Researcher: The binder, an antibody Fv, covers two helices of 3-dehydroquinate dehydratase and the loops that follow them.

The target sequence is MCILILRGPQADPAPLAPMQLPECAGRALRTLACADVDSLIAELHAAGGDAEVELVLLDSGDLPLSERSCALALRAAVDALPTPYIELHTDSDQELEPWLHAQHAPLAVVITPHDALRAYAMSLGIAARCLPSMHAPLRVAA

The starting Fv is VH: QVQLVQSGAEVKKPGASVKVSCKASGYDAKYSDIHWVRQAPGQRPEWMGWIFFLNGAIKYSQKFQDRVNLTRDTSASTVFMELINLRFEDTAIYYCIRTYPEAPWGQGTLVTVSS VL: EIVLTQSPLSLPVTLGQPASISCRSSQDLQRLGVPAFLNWFQQRPGQSPRRLIYKASNRDSGVPDRFSGSGSGTDFTLRISRVEAEDIGVYYCMQSLQYPLTFGQGTRLEIK

This is the structural model for those sequences.
Amino acid sequence: MCILILRGPQADPAPLAPMQLPECAGRALRTLACADVDSLIAELHAAGGDAEVELVLLDSGDLPLSERSCALALRAAVDALPTPYIELHTDSDQELEPWLHAQHAPLAVVITPHDALRAYAMSLGIAARCLPSMHAPLRVAA
Amino acid sequence: QVQLVQSGAEVKKPGASVKVSCKASGYDAKYSDIHWVRQAPGQRPEWMGWIFFLNGAIKYSQKFQDRVNLTRDTSASTVFMELINLRFEDTAIYYCIRTYPEAPWGQGTLVTVSS
Amino acid sequence: EIVLTQSPLSLPVTLGQPASISCRSSQDLQRLGVPAFLNWFQQRPGQSPRRLIYKASNRDSGVPDRFSGSGSGTDFTLRISRVEAEDIGVYYCMQSLQYPLTFGQGTRLEIK
Repeated sequence: MCILILRGPQADPAPLAPMQLPECAGRALRTLACADVDSLIAELHAAGGDAEVELVLLDSGDLPLSERSCALALRAAVDALPTPYIELHTDSDQELEPWLHAQHAPLAVVITPHDALRAYAMSLGIAARCLPSMHAPLRVAA
Repeated sequence: QVQLVQSGAEVKKPGASVKVSCKASGYDAKYSDIHWVRQAPGQRPEWMGWIFFLNGAIKYSQKFQDRVNLTRDTSASTVFMELINLRFEDTAIYYCIRTYPEAPWGQGTLVTVSS
Repeated sequence: EIVLTQSPLSLPVTLGQPASISCRSSQDLQRLGVPAFLNWFQQRPGQSPRRLIYKASNRDSGVPDRFSGSGSGTDFTLRISRVEAEDIGVYYCMQSLQYPLTFGQGTRLEIK
């Protein structure tokens, strides 16, 4: 089981060294940096059927949402996503709701201007509190 | 008005292959994920795989992984499903579908496998 | 692979009377904060299936309001408040939570 981090093409390039992020309740973190909005939309659809993905962190950055066909396609991908997602913004103030009006609202919207590490830490903290803990070995309680 | 229009019925012998086309019309197919489903007579539909039109990303059902090939022609707004090494149990109606936001189904393509 | 089990498999009804079809999933179809990804389709004789309900309870565009969906988790129901002659056909539930997408066995609705 994993948490999937999807980064849009204009998302903050600041390196999130893969291992500076806290482990999220024993779940693996998988990051996909998308070369363009087309790839981001495709990866959302692929995540929608992936039984290993429990939650998506969507670090969208600036996207060409003034193009109506793009906004409609991204809305469709978000609305087809069967998992919760968290929307992150660091160097972009392009929140998705005004453009998409998606029916599938994010679990949270995290905005930390110029502080990507904090955005990810807050988002993973929210995910850890909302997702079931990984199963620990059963222990008999007295 | 969104429509998916498929190629016509086919009769094949065991061991042959079949290639079914599916053309999207009435909307921009650029961002479509197209799924393929088949329905044998009197049976429930069975999912075979999907293709994302724009970049050709694919996912196959494990059952069909070794025998199905999905491709697309972006200039013609068309996807193709090829099934190789046909068997009698592959006799079915094959549908291309979209699942969200609208869920159009193609009209279906009957593939009959008989000796 | 998620298994969907429908009941009944054959449903004779009188015109104007209600009908109800059950779908049970082998796994929970609902993730945290997200509607269950359970769909209902109608297949009239000789036609392609047509979606009636998506995300358990949302009626698709152009679907008469006598059709409704309900349920969560593993148990789902399609209801027709007043059966009409054009409602004859086979009804399938389908899950779109994960690949492979899977269908129920179907329920054949017939007029008595």

How should I read the results?

Modeller: Structures and effects on binding are all computational calls, reflecting a model's assessment of the interface rather than measurements. Numbering is sequential along each chain. Binder residues carry VH or VL; the others are the target's. Each mutant is compared with the template, the best design so far.

Researcher: What about VH Tyr31Ser with VL Val34Asp? The tyrosine hydrogen-bonds to Asp38 and contacts Ile41, Ser69, Cys70 and Ala73; the valine rests on Pro82, Thr83, Pro84 and His104.

Modeller: Predicted binding is far weaker, with no reliable pose. Removing a ring or charging a largely nonpolar contact could each be responsible.

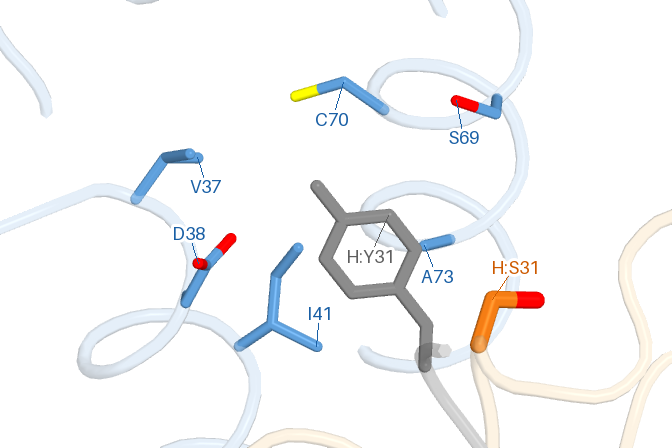
VH Tyr31Ser laid onto the template's pose near Asp38 and Ile41, with the old side chain gray, the new orange and the target blue. Dashes in these pictures mark polar contacts in a single prediction; the text counts only contacts that most of the models share.

Researcher: And VH Asn55Leu, VL Leu32Trp and VL Leu97Val? The old residues, respectively, graze Ser39 and Ala42, touch Cys130, and contact Pro82.

Modeller: This mutant ranks worse. VH Leu55 reaches Asp38 and VL Trp32 adds Leu107, but VL Val97 only brushes Pro82. No single edit can be blamed.

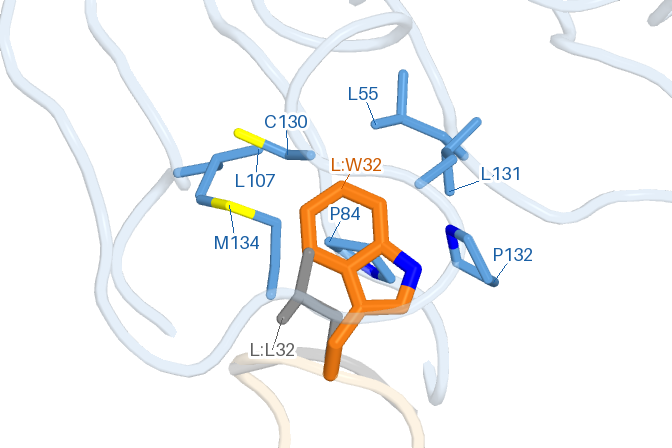
VL Leu32Trp near Leu107 and Cys130.

Researcher: VH Tyr100 lies against Ala76, Asp79 and Ala80, while VL Arg31 touches Thr83 and hydrogen-bonds to Val53's backbone. What do VH Tyr100Glu and VL Arg31Pro do?

Modeller: They are predicted to diminish binding sharply, leaving the pose uncertain. Glutamate may repel Asp79, and proline cannot donate arginine's hydrogen bond.

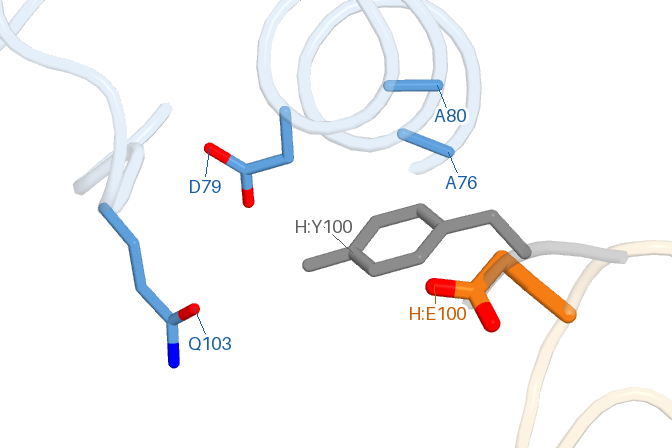
VH Tyr100Glu laid onto the template's pose near Asp79 and Ala80.

Researcher: How about VH Phe52Val with VL Tyr54Leu? The phenylalanine covers Ile41, Ala42 and His45; the framework tyrosine skims Gln103.

Modeller: The predicted effect is strongly negative, and no dependable pose emerges. Valine probably covers too little helix, though the framework edit may contribute.

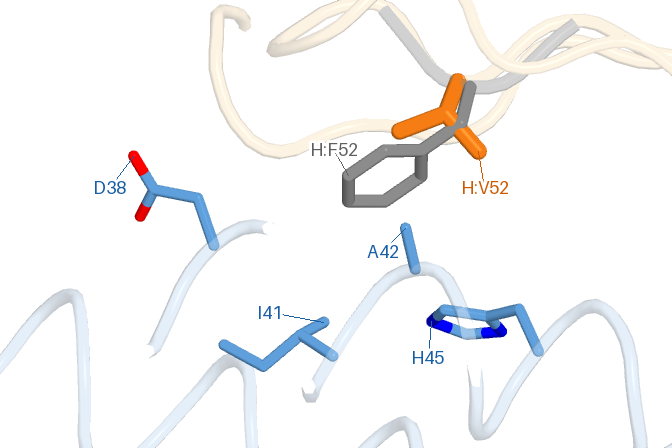
VH Phe52Val laid onto the template's pose near Ile41 and His45.

Researcher: Consider VH Pro101Leu, VL Val34Lys and VL Phe37Tyr. The proline touches Ala76, the valine the loop around Thr83, and the phenylalanine Ala80, Leu81 and Pro82.

Modeller: The combination ranks far worse, without a credible pose. Added polarity near Pro82 or a reshaped CDR-H3 could explain it.

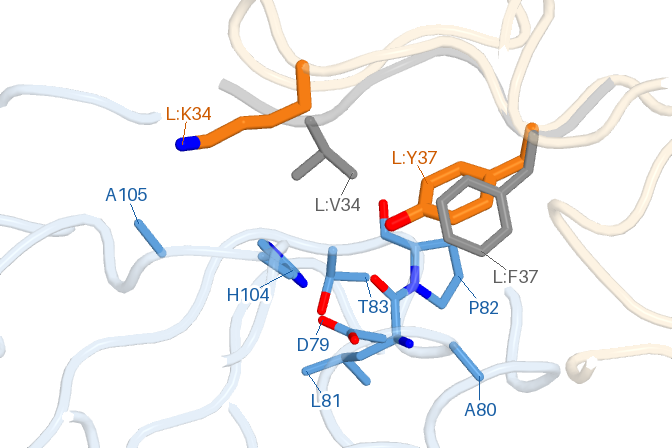
VL Val34Lys and Phe37Tyr laid onto the template's pose near Pro82 and His104.

Researcher: What about VL Phe37Arg alone, replacing that ring against Ala80, Leu81 and Pro82?

Modeller: It is predicted to be severely deleterious, and the pose becomes unreliable. This nonpolar patch probably accommodates a charge poorly.

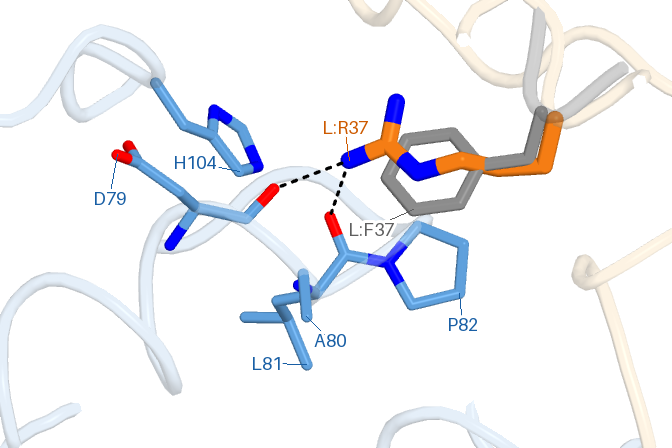
VL Phe37Arg near Ala80, Leu81 and Pro82.

Researcher: Suppose that ring changes through VL Phe37Met, alongside VH Ile58Thr and VH Thr99Leu, two positions without lasting target contact?

Modeller: Predicted binding is stronger, and this becomes the template. VL Met37 keeps only Pro82, VH Pro101 loses Ala76, and both edited VH residues still lack steady contact. The contacts don't explain the gain, but nonpolar methionine appears tolerated.

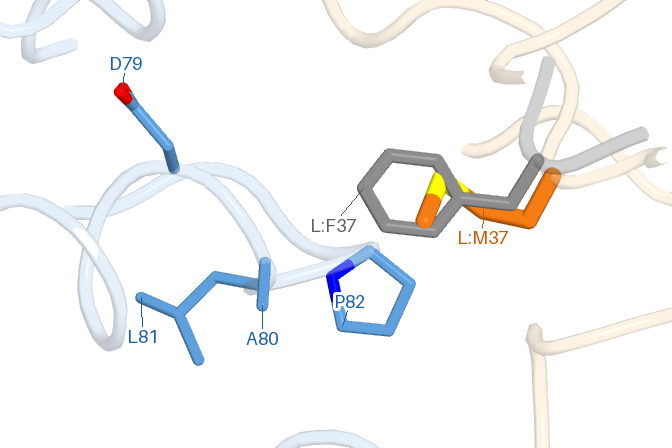
VL Phe37Met near Ala80 and Pro82.

Researcher: And VL Tyr99Trp? In CDR-L3, the tyrosine hydrogen-bonds to His45's backbone and rests on Gly49, sharing a backbone-to-backbone bond with it.

Modeller: It is predicted to boost binding and is carried forward. Tryptophan gives up the His45 bond, keeps both Gly49 interactions and adds Ala46. Better coverage of the helix end probably helps.

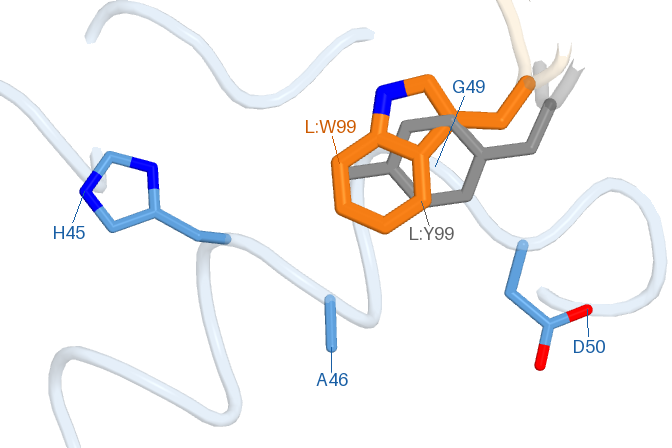
VL Tyr99Trp near Ala46 and Gly49.

Researcher: What of VH Asp33Glu, VH Trp50Met and VL Ser96Asp? Both old VH residues touch His45, the aspartate also hydrogen-bonding to it, and the serine grazes Pro82.

Modeller: Together they are predicted to be neutral, so the template stays. VH Glu33 keeps the hydrogen bond, VH Met50 loses steady contact and VL Asp96 remains marginal. Elsewhere, VH Lys30 gains a salt bridge with Asp38, perhaps offsetting the losses.

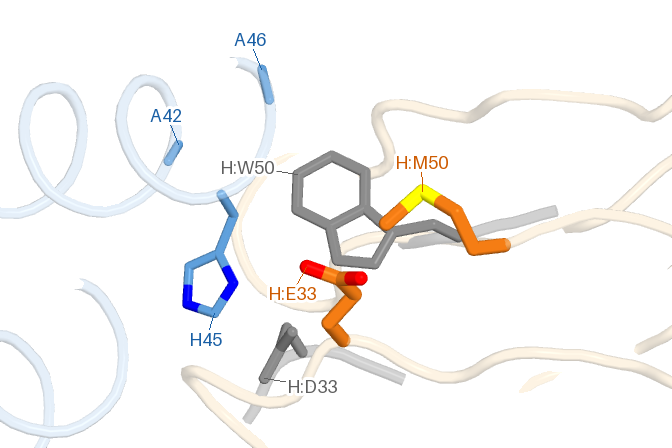
VH Asp33Glu and Trp50Met near His45 and Ala46.

Researcher: How does VH Asp28Tyr fare with VL Arg31Pro? The aspartate skims Ser69, and the arginine here leans on Thr83.

Modeller: It ranks far worse. VH Tyr28 reaches Leu72, while VL Pro31 loses Thr83 and just brushes Pro82 and Pro84. Both mutants carrying this proline fare badly, suggesting it distorts CDR-L1, though neither isolates it.

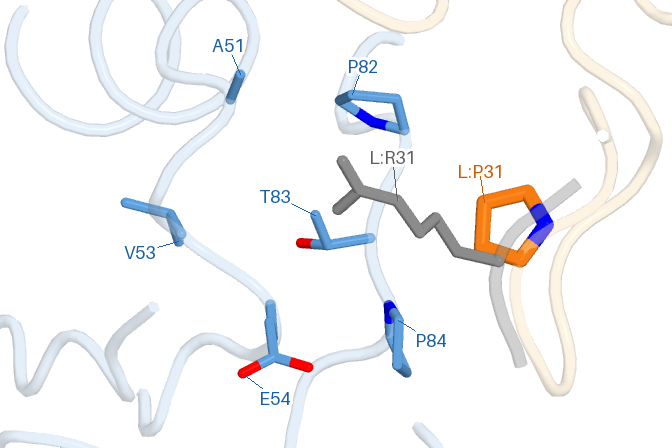
VL Arg31Pro near Pro82, Thr83 and Pro84.

Researcher: What about VH Trp50Thr alone, replacing the ring against His45?

Modeller: Predicted binding is weaker. Threonine makes no lasting contact, and VL Trp99 loses Ala46, although VH Leu54 gains Ile41. Bulk here may support neighbouring contacts, which would fit the larger methionine being tolerated in combination.

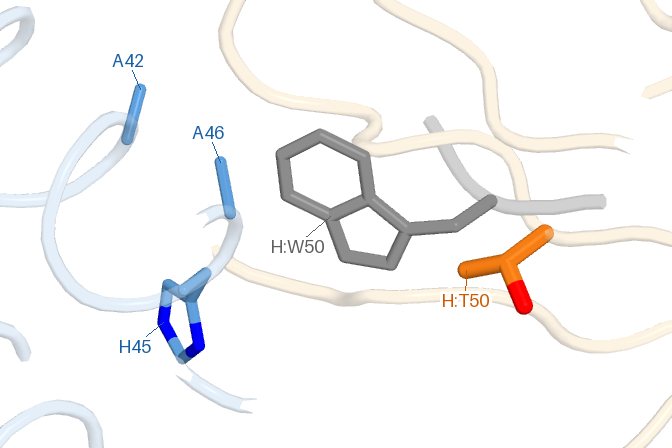
VH Trp50Thr near His45 and Ala46.

Researcher: And VH Tyr31Glu, where the tyrosine bonds to Asp38 and lies against Ile41 and Ala73?

Modeller: The predicted effect is heavily negative, with no trustworthy pose. Like serine, glutamate lacks a ring to bridge the helices, and it probably repels Asp38 too.

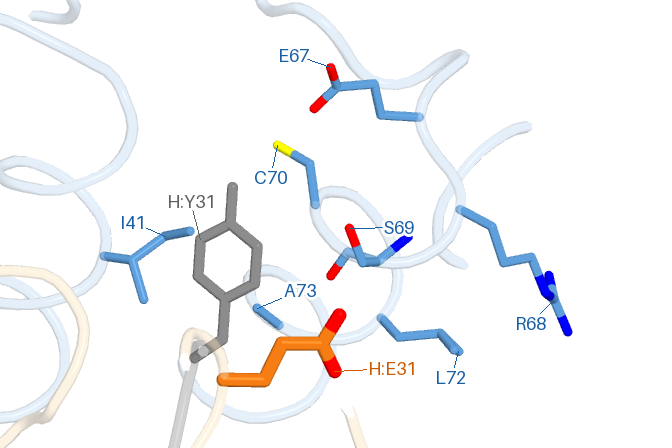
VH Tyr31Glu laid onto the template's pose near Ile41 and Ala73.

Researcher: What happens with VL Leu32Phe and VL Trp99Arg? The leucine touches Cys130; the tryptophan contacts Ala46 and Gly49.

Modeller: The pair is predicted to be beneficial and enters the template. VL Phe32 adds Leu107, while VL Arg99 hydrogen-bonds to Ala46's backbone and keeps both Gly49 interactions. VH Lys30 also forms a salt bridge with Asp38, though VH Phe52 loses Ile41 and VH Tyr31 loses Cys70. Arginine may suit the exposed carbonyls at the helix end, but either edit could supply the gain.

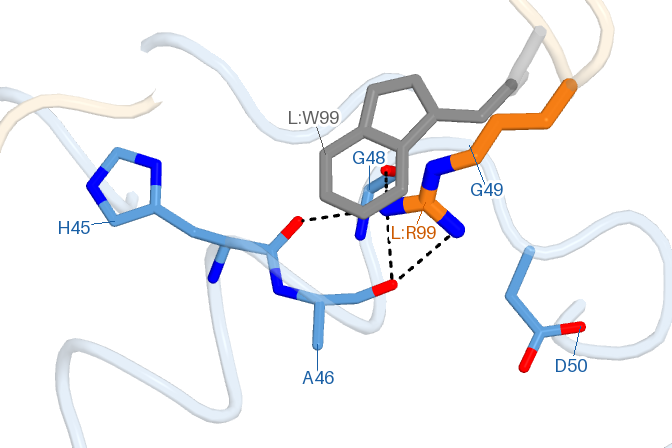
VL Trp99Arg near Ala46 and Gly49.

Researcher: How about VH Tyr100Trp with VL Leu97Val? The tyrosine now touches Asp79 and Ala80, and the leucine Pro82.

Modeller: Predicted binding is essentially unchanged, so the template stands. VH Trp100 adds packing and a hydrogen bond to Ala76's backbone, while VL Val97 loosens against Pro82. Those effects may cancel.

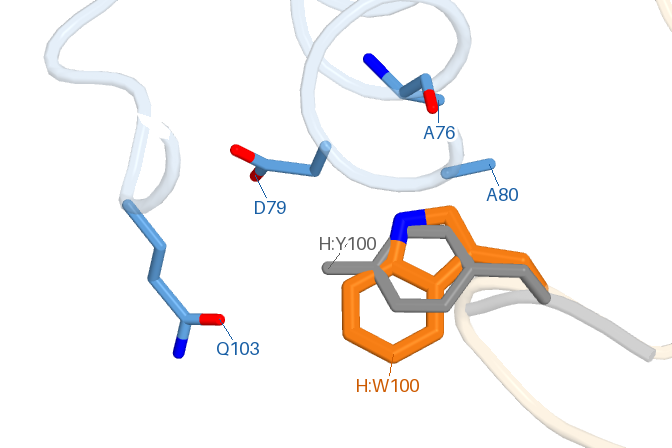
VH Tyr100Trp near Ala76, Asp79 and Ala80.

Researcher: And VH Asn55Tyr, VL Ser96Lys and VL Arg99Ile? The asparagine grazes Ala42, the serine grazes Pro82, and the arginine bonds to the Ala46 and Gly49 backbones.

Modeller: They are predicted to diminish binding greatly. VH Tyr55 gains hydrogen bonds to Asp36 and Ser39, and VL Lys96 stays marginal, but VL Ile99 loses both backbone bonds. That loss may matter most, although it isn't isolated.

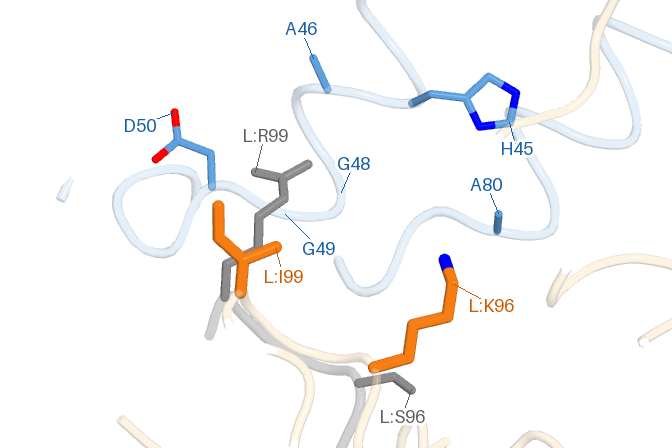
VL Arg99Ile and Ser96Lys near Ala46, Gly49 and Ala80.

Researcher: Which design is best overall?

Modeller: The one carrying VH Ile58Thr and Thr99Leu with VL Leu32Phe, Phe37Met and Tyr99Arg. It ranks far better than the start, with a confidently predicted interface.

Its sequence is VH: QVQLVQSGAEVKKPGASVKVSCKASGYDAKYSDIHWVRQAPGQRPEWMGWIFFLNGATKYSQKFQDRVNLTRDTSASTVFMELINLRFEDTAIYYCIRLYPEAPWGQGTLVTVSS VL: EIVLTQSPLSLPVTLGQPASISCRSSQDLQRFGVPAMLNWFQQRPGQSPRRLIYKASNRDSGVPDRFSGSGSGTDFTLRISRVEAEDIGVYYCMQSLQRPLTFGQGTRLEIK

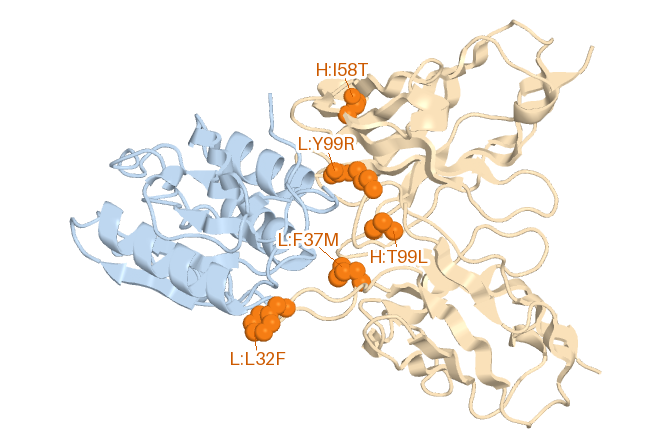
The final complex, with the target pale blue, the binder pale orange and side chains differing from the start as orange spheres.

Researcher: What does this target want from a binder?

Modeller: Along the helices, the predictions favor aromatic rings: VH Tyr31 at Asp38 and Ile41, VH Trp50 and Phe52 at His45, and tyrosine or tryptophan at VH 100 beside Ala80. Around Pro82 they favor nonpolar residues such as VL Val34 and Met37, with VL Phe32 reaching Leu107 and Cys130. At VL 99, they favor tryptophan or arginine engaging Ala46 while keeping the Gly49 backbone bond.

They argue most directly against arginine at VL 37, glutamate at VH 31 and threonine at VH 50. Evidence from combined edits also discourages charge at VL 34, glutamate at VH 100, valine at VH 52, proline at VL 31 and isoleucine at VL 99.